The target was a polymerase beta nucleotidyltransferase domain-containing protein from the Microgenomates group.

Target sequence: MNINIDTKKLQDICETYDISYLGLFGSYAIGQEREDSDVDLLVDFNNTKSLLEKGRVLIELQNLFNREVDLVSRKNIKPSLKPFINNQLITLYGEK

Starting antibody Fv, with heavy (HC) and light (LC) chains each numbered sequentially: VH: EVQLQQSGTVLARPGASVKMSCKASGYDFTGSYMHWVKQRPGQGLEWIGTIKASNGKTSYNQKFKGKAKLTAVTSASTAYMEVSSLTNEDSAVYYCTRRHVTVRGIRTYWGQGTSVTVSS VL: DVLMTQTPLSLPVSLGDQASISCRSSQSVVRYNGKSYLEWYLQKPGQSPKLLIYKASNRLSGVPDRFSGSGSGTDFTLKISRVEAEDLGVYYCFQYLKGYTFGGGTKLEIK

Predicted starting complex, target first:
Amino acid sequence: MNINIDTKKLQDICETYDISYLGLFGSYAIGQEREDSDVDLLVDFNNTKSLLEKGRVLIELQNLFNREVDLVSRKNIKPSLKPFINNQLITLYGEK
Amino acid sequence: EVQLQQSGTVLARPGASVKMSCKASGYDFTGSYMHWVKQRPGQGLEWIGTIKASNGKTSYNQKFKGKAKLTAVTSASTAYMEVSSLTNEDSAVYYCTRRHVTVRGIRTYWGQGTSVTVSS
Amino acid sequence: DVLMTQTPLSLPVSLGDQASISCRSSQSVVRYNGKSYLEWYLQKPGQSPKLLIYKASNRLSGVPDRFSGSGSGTDFTLKISRVEAEDLGVYYCFQYLKGYTFGGGTKLEIK
């Protein structure tokens, strides 16, 4: 994993928004990132979140990573993407 | 303030080599990549390659493998490109450029260009 | 290799006209998330290229709202609603999903 982030801030975000799982996938997870690569994150929540709340989560995570984040909800994964994501997933918070 | 200052105009003979520089300031050069772009007079832009400053790892457009060599000296915050076996086709302006992702999208920074003229 | 084809090569306009520039990639430049890794640059005479639009449709801060980008997959368009003198120059599309490739350029010039 080739990302340096504030672990305390990550925990604060996850606790504030009741995140049950946060995982890294994509180029940053497999060490193939370029400086212009986005960060790909898989998220699961303990409860249903509004679009506004999900938008706030996205903003907080983009500030944490200091770059554009692509946030994918576990509930909304396209079946064709599941093998791609599951094969490379690195846990940042919570349990799979 | 991010700045990329390139070395000056070069007049060169066929068969020679030229090494041009790109001095970076205003950001963490060591943790970044540098890209190089060629533009012949009156023609479009061509991506040459990129180098990661911290470890010198390079990626080249296949067209420029063996023609261009990218290096970086982190203590001087300077990237270099050497173009070898010069021909008239190598007469161009060469840009260094940085691509930087922020929370507000991508920012690009370009040097002023180094003009290379190869006399026939 | 992803090839980027721009049309037209030259686009003569009168000031105040609408301009439309097309860019076609030989392969999709869209990721799973639906985002297109396509940019638009303007190079004015004697200057370095400047980024205008990223991810196909997002204007950089400071770029006038008369510029708009659209498209997805392999077909992309840059539109200028009312051309001003400072808009003249050569426009390039650029993909960065699979390596890095510029289009051939479209020269926006006065009739």

All structures and binding outcomes here are predictions, with no experimental measurements behind them.

The first mutant combined HC tyrosine 33 to lysine, arginine 99 to glycine and valine 101 to leucine with LC tyrosine 100 to asparagine. It ranked far below the starting design, which remained the reference. The original side chains had gathered around the target's Arg34–Asp36 loop segment, with HC Arg99 forming a salt bridge to Asp36. The mutant could not be placed reliably, and no single replacement could be blamed.

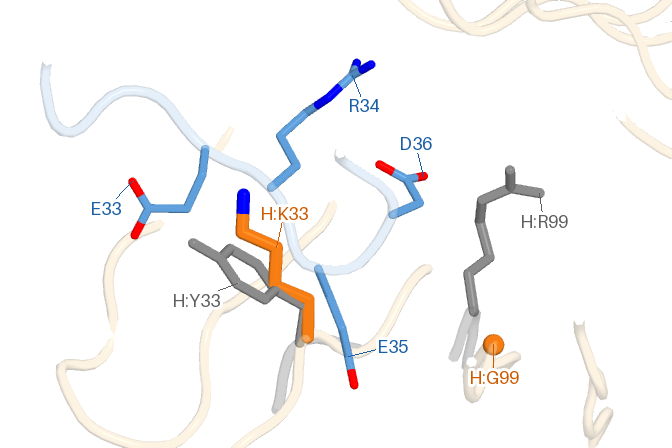
HC tyrosine 33 to lysine and arginine 99 to glycine, overlaid on the earlier pose near target Glu33–Asp36, with old side chains gray, new ones orange and target residues blue. Dashes in these pictures mark polar contacts in a single prediction; the text counts only contacts that most of the models share.

Taken alone, LC tyrosine 100 to lysine was predicted to be harmful. This CDR-L3 tyrosine had rested against target Arg34 and Asp36 and hydrogen-bonded to the latter. With lysine, the binding geometry became uncertain, suggesting that a charge complementary to Asp36 could not substitute for the ring.

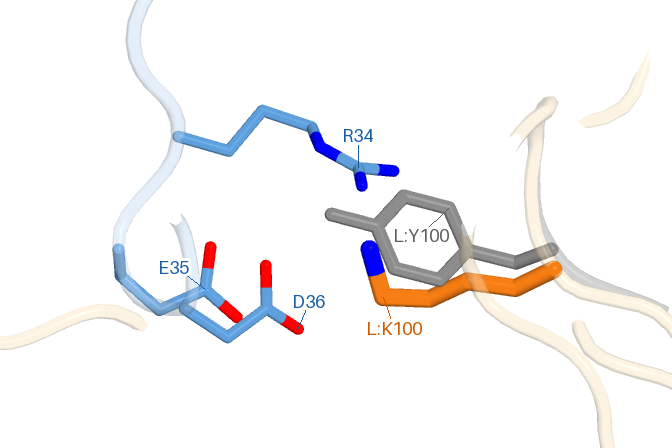
LC tyrosine 100 to lysine, beside target Arg34, Glu35 and Asp36.

HC valine 101 to threonine, in CDR-H3, was computed to be favorable and became the reference. Threonine kept valine's packing against target Asp36 and Arg67, adding hydrogen bonds to the backbones of Glu35 and Glu68. HC Ile106 also settled against Asp36, although LC Tyr96 lost its bond to Arg34. A hydroxyl on a side chain of similar shape probably suited these polar surroundings.

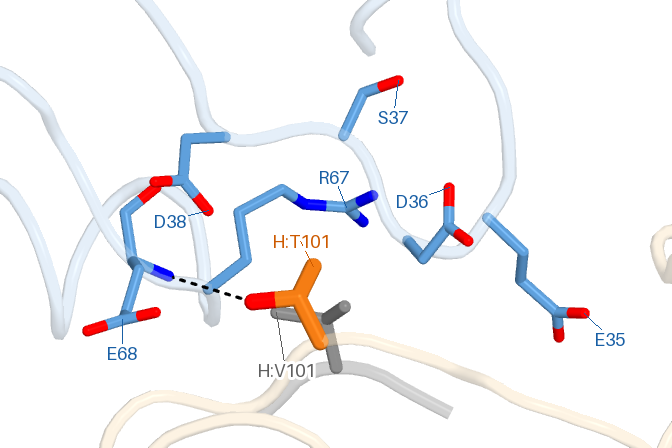
HC valine 101 to threonine, among target Glu35–Asp38, Arg67 and Glu68.

HC serine 32 to valine, in CDR-H1, ranked lower. Serine only grazed target Glu35 in this reference, whereas valine packed against it. LC Tyr96 regained its bond to Arg34, but LC Tyr32 lost one to Asp40. A nonpolar group may have been a poor neighbor for the Glu35 carboxylate.

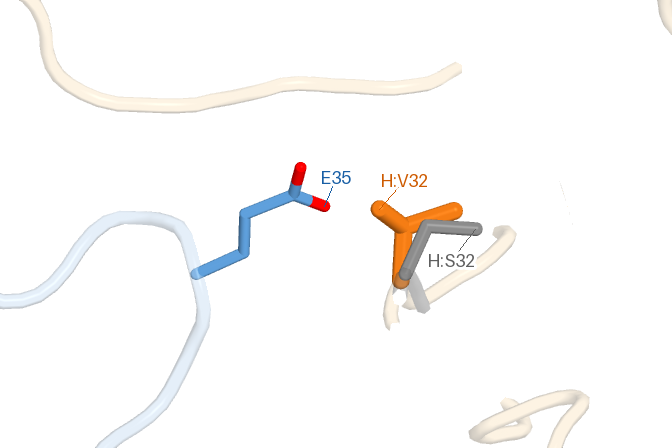
HC serine 32 to valine, next to target Glu35.

Another mutant joined HC threonine 101 to valine, threonine 102 to valine and valine 103 to threonine with LC serine 36 to threonine, and was less likely to bind, by the model. Position 101 lost its hydrogen bond to the target's Glu68 backbone, while 102 kept its own. Position 103 gained a bond to Gln62 but left Asn66, and LC 36 stayed clear of the target. Undoing Thr101 plausibly contributed, though its effect was not isolated here.

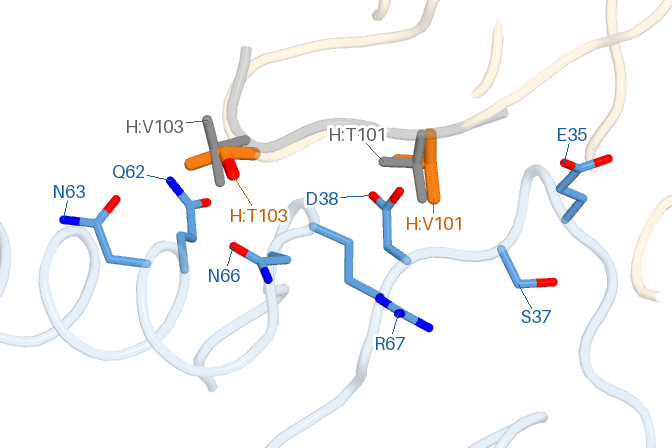
HC threonine 101 to valine and valine 103 to threonine, with target Glu35, Asp38, Gln62, Asn66 and Arg67.

HC valine 103 to proline was expected to help and was carried forward. Proline preserved the packing against target Gln62, in a helix, and nearby Asn66, while its backbone gained a hydrogen bond to Gln62. HC Thr101 formed a further bond to Glu68, though LC Tyr32 lost its bond to Asp40. Proline restricts backbone rotation, so it may have held CDR-H3 in a suitable shape.

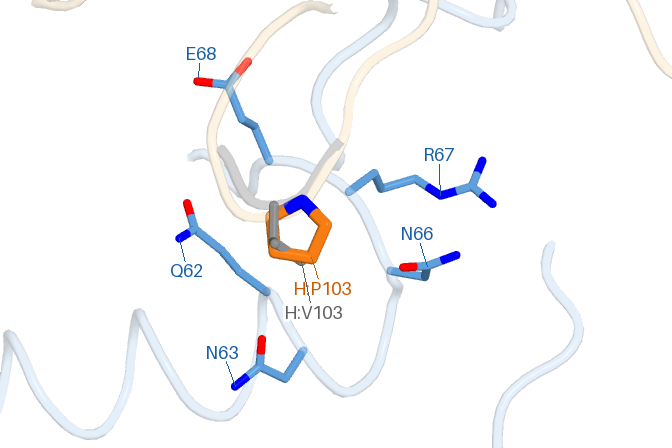
HC valine 103 to proline, facing target Gln62, Asn63 and Asn66–Glu68.

Changing HC proline 103 to threonine was computed to be unfavorable. The local contacts with target Gln62 and Asn66 survived, but HC Thr101 lost its new bond to Glu68 and LC Tyr32 left Phe84. This fitted the idea that proline mattered through loop shape.

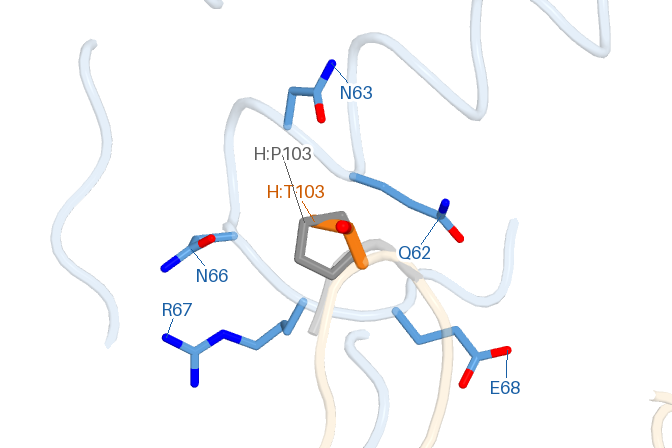
HC proline 103 to threonine, near target Gln62, Asn66 and Glu68.

HC arginine 99 to lysine was expected to hurt. Both residues packed against target Asp36 and formed a salt bridge with it, so the direct contacts did not explain the drop. HC Ile106 left Asp36 and LC Arg31 lost its salt bridge to Asp70, hinting that arginine's broad guanidinium group helped position the surrounding loops.

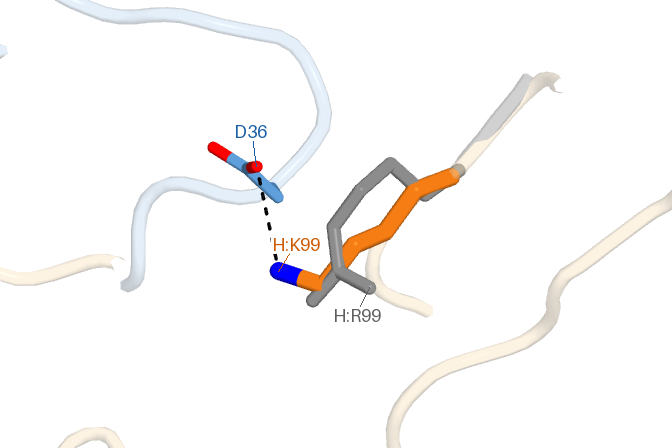
HC arginine 99 to lysine, opposite target Asp36.

With HC proline 103 to histidine, the design again ranked lower. Histidine reached target Asn63 and hydrogen-bonded to Asn66, but the backbone bond to Gln62 disappeared, as did HC Thr101's extra bond to Glu68. A longer reach apparently did not make up for proline's constraint.

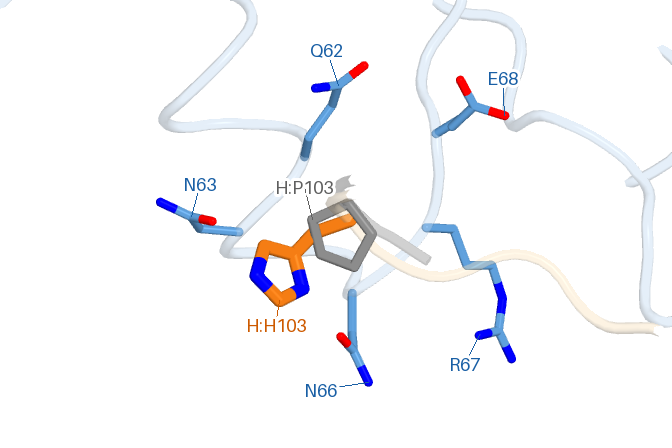
HC proline 103 to histidine, beside target Gln62, Asn63 and Asn66.

HC glycine 105 to histidine was predicted to be very harmful. Neither residue did more than brush target Glu68, yet HC Thr101 lost its packing on Asp36 and a bond to Glu68. The loop may have needed glycine's small size or backbone freedom.

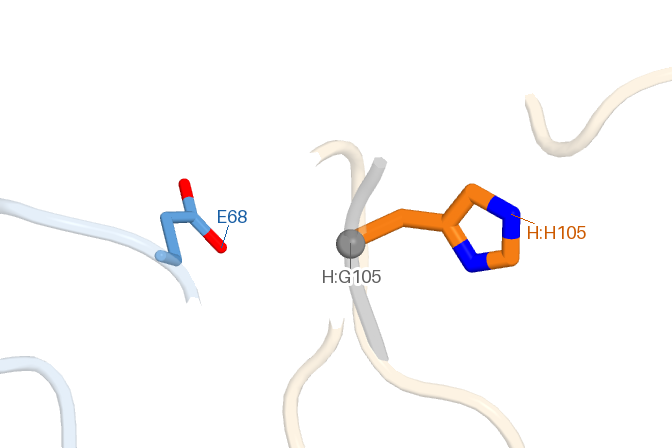
HC glycine 105 to histidine, near target Glu68.

HC isoleucine 106 to asparagine was predicted to be harmless, with no gain, so the reference stood. Isoleucine had leaned on target Asp36, whereas asparagine only skimmed Glu68. HC Arg99 and Thr101 also lost packing on Asp36, and Thr101 a bond to Glu68, while LC Tyr37 gained one to the Asp38 backbone. The contacts left the even outcome unexplained.

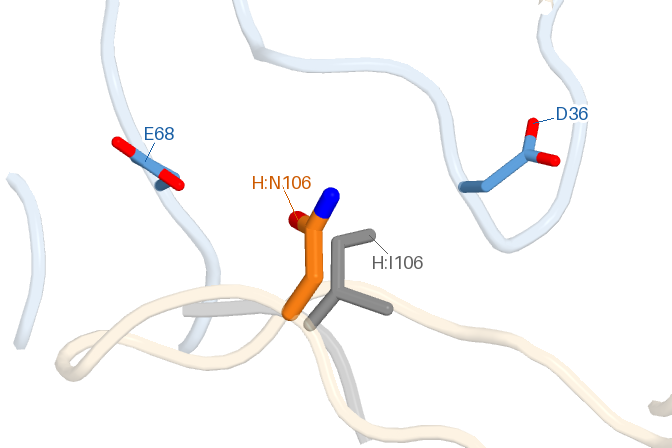
HC isoleucine 106 to asparagine, with target Asp36 and Glu68.

LC tyrosine 37 to arginine, in CDR-L1, ranked about level with the reference and was not kept. Tyrosine had hydrogen-bonded to target Asp38 and Asp70, but arginine scarcely reached Asp38 and formed no salt bridge. HC Thr101 traded its Glu68 bonds for packing, and LC Tyr32 regained its bond to Asp40. Nearby acids evidently did not guarantee a partner for an added charge.

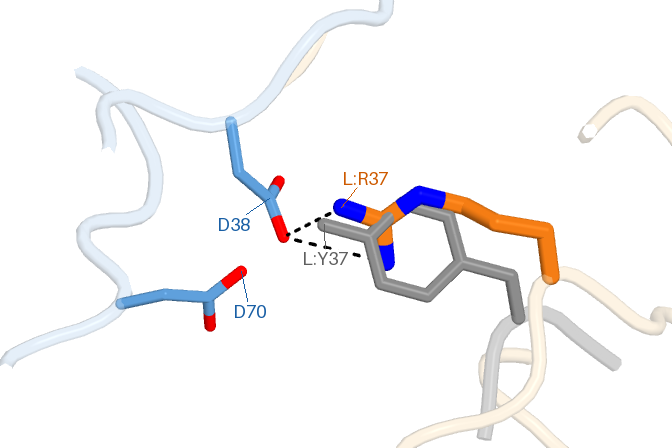
LC tyrosine 37 to arginine, near target Asp38 and Asp70.

HC tyrosine 33 to proline was far less likely to bind, by the model. Tyrosine had covered target Arg34 and Glu35, bonding to the Glu33 backbone and, through its own backbone, to Glu35. Proline has neither an aromatic ring nor a backbone NH, which may explain why no dependable complex emerged.

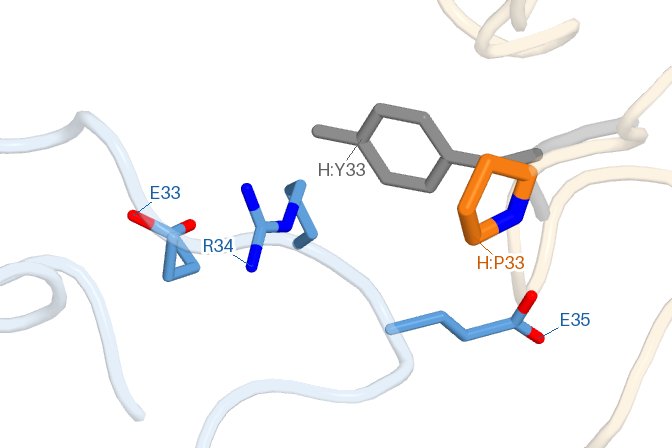
HC tyrosine 33 to proline, overlaid on the earlier pose beside target Glu33–Glu35.

HC serine 32 to valine, now on the Pro103 reference, was again computed to be unfavorable. Valine once more pressed against target Glu35, while HC Tyr33 lost its bond to Glu33 and HC Arg99 its packing on Asp36. The repeated result suggested a preference for a small polar residue here.

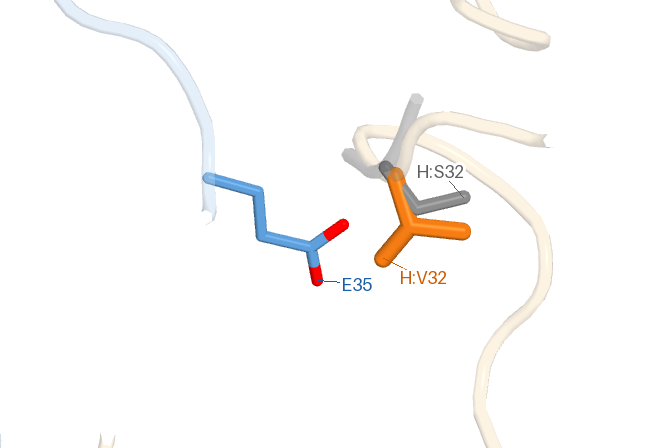
HC serine 32 to valine, against target Glu35.

A mutant combining HC glycine 31 to lysine, histidine 100 to tyrosine and arginine 104 to glycine with LC tyrosine 54 to phenylalanine ranked higher and became the reference. HC Lys31 came just within reach of target Glu35, and HC Tyr100 packed on it as histidine had. HC Gly104 gave up a marginal contact with Asn63, while the framework residue LC Phe54 turned a glancing contact with Glu68 into packing. LC Tyr32 gained Ile85, and LC Arg31 lost its salt bridges to Asp40 and Asp70. Better packing may have helped, but the credit could not be divided.

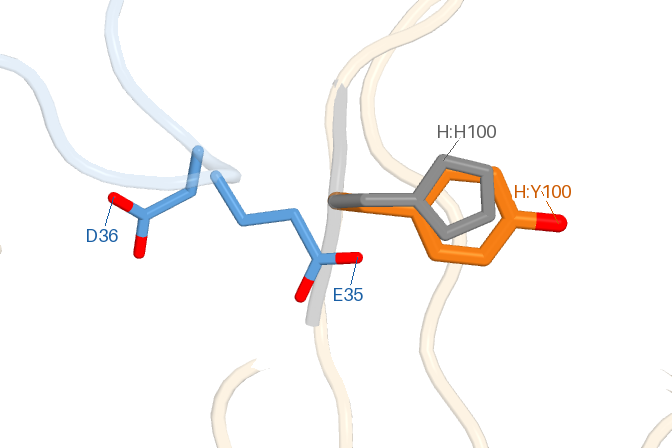
HC histidine 100 to tyrosine, beside target Glu35 and Asp36.

Together, HC arginine 99 to tyrosine, tyrosine 100 to tryptophan and proline 103 to arginine with LC lysine 55 to arginine were expected to hurt badly. They replaced residues that had formed salt bridges to target Asp36, Asp38 and Glu68 and contacted Glu35 and Gln62. No trustworthy arrangement was found. Losing Arg99 and Pro103 probably contributed, given the earlier single replacements.

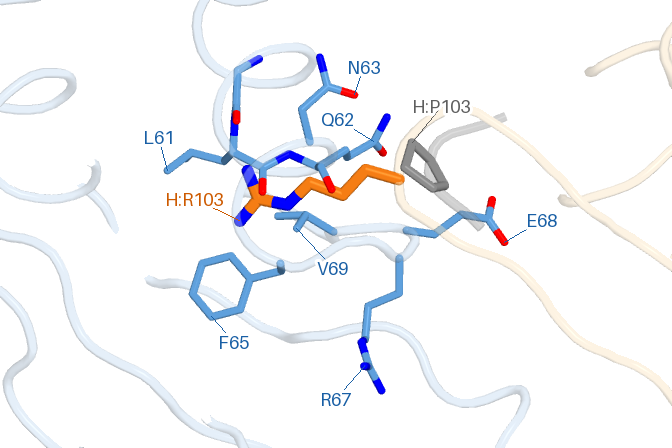
HC proline 103 to arginine, overlaid on the earlier pose near target Gln62, Asn63, Arg67 and Glu68.

The best design overall carried HC Lys31, Tyr100, Thr101, Pro103 and Gly104 with LC Phe54. It ranked far above the start, and its interface was modelled with confidence.

Final sequence: VH: EVQLQQSGTVLARPGASVKMSCKASGYDFTKSYMHWVKQRPGQGLEWIGTIKASNGKTSYNQKFKGKAKLTAVTSASTAYMEVSSLTNEDSAVYYCTRRYTTPGGIRTYWGQGTSVTVSS VL: DVLMTQTPLSLPVSLGDQASISCRSSQSVVRYNGKSYLEWYLQKPGQSPKLLIFKASNRLSGVPDRFSGSGSGTDFTLKISRVEAEDLGVYYCFQYLKGYTFGGGTKLEIK

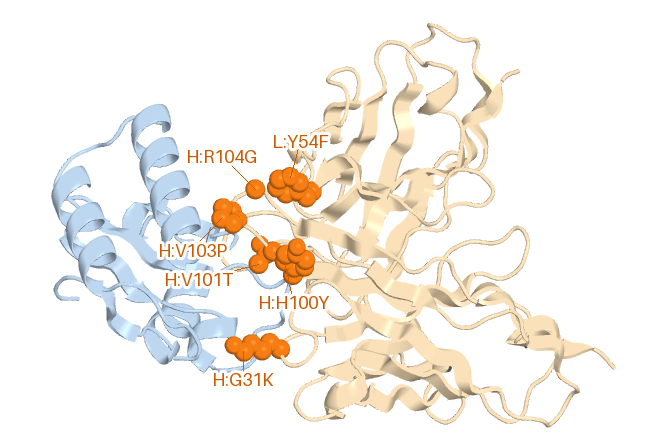
The final complex, with the target pale blue, the binder pale orange and side chains that differ from the start as orange spheres.

Overall, the predictions favored a close grip on the target's Glu33–Asp38 loop and on Glu68. Aromatic rings at HC Tyr33 and LC Tyr100 covered Arg34–Asp36, while HC Arg98, HC Arg99 and LC Lys55 supplied salt bridges to Glu35, Asp36, and Asp38 and Glu68, respectively. Of these charges, only Arg99 was tested alone, and arginine was preferred to lysine. In CDR-H3, the model favored a small hydroxyl-bearing residue at 101, a rigid proline at 103 against Gln62 and Asn66, and glycine at 105. HC 106 and LC 37 tolerated the replacements tried. The predictions argued against removing the tyrosines at HC 33 and LC 100, putting valine at HC 32, adding bulk at HC 105, or adding positive charge merely because the target surface was acidic.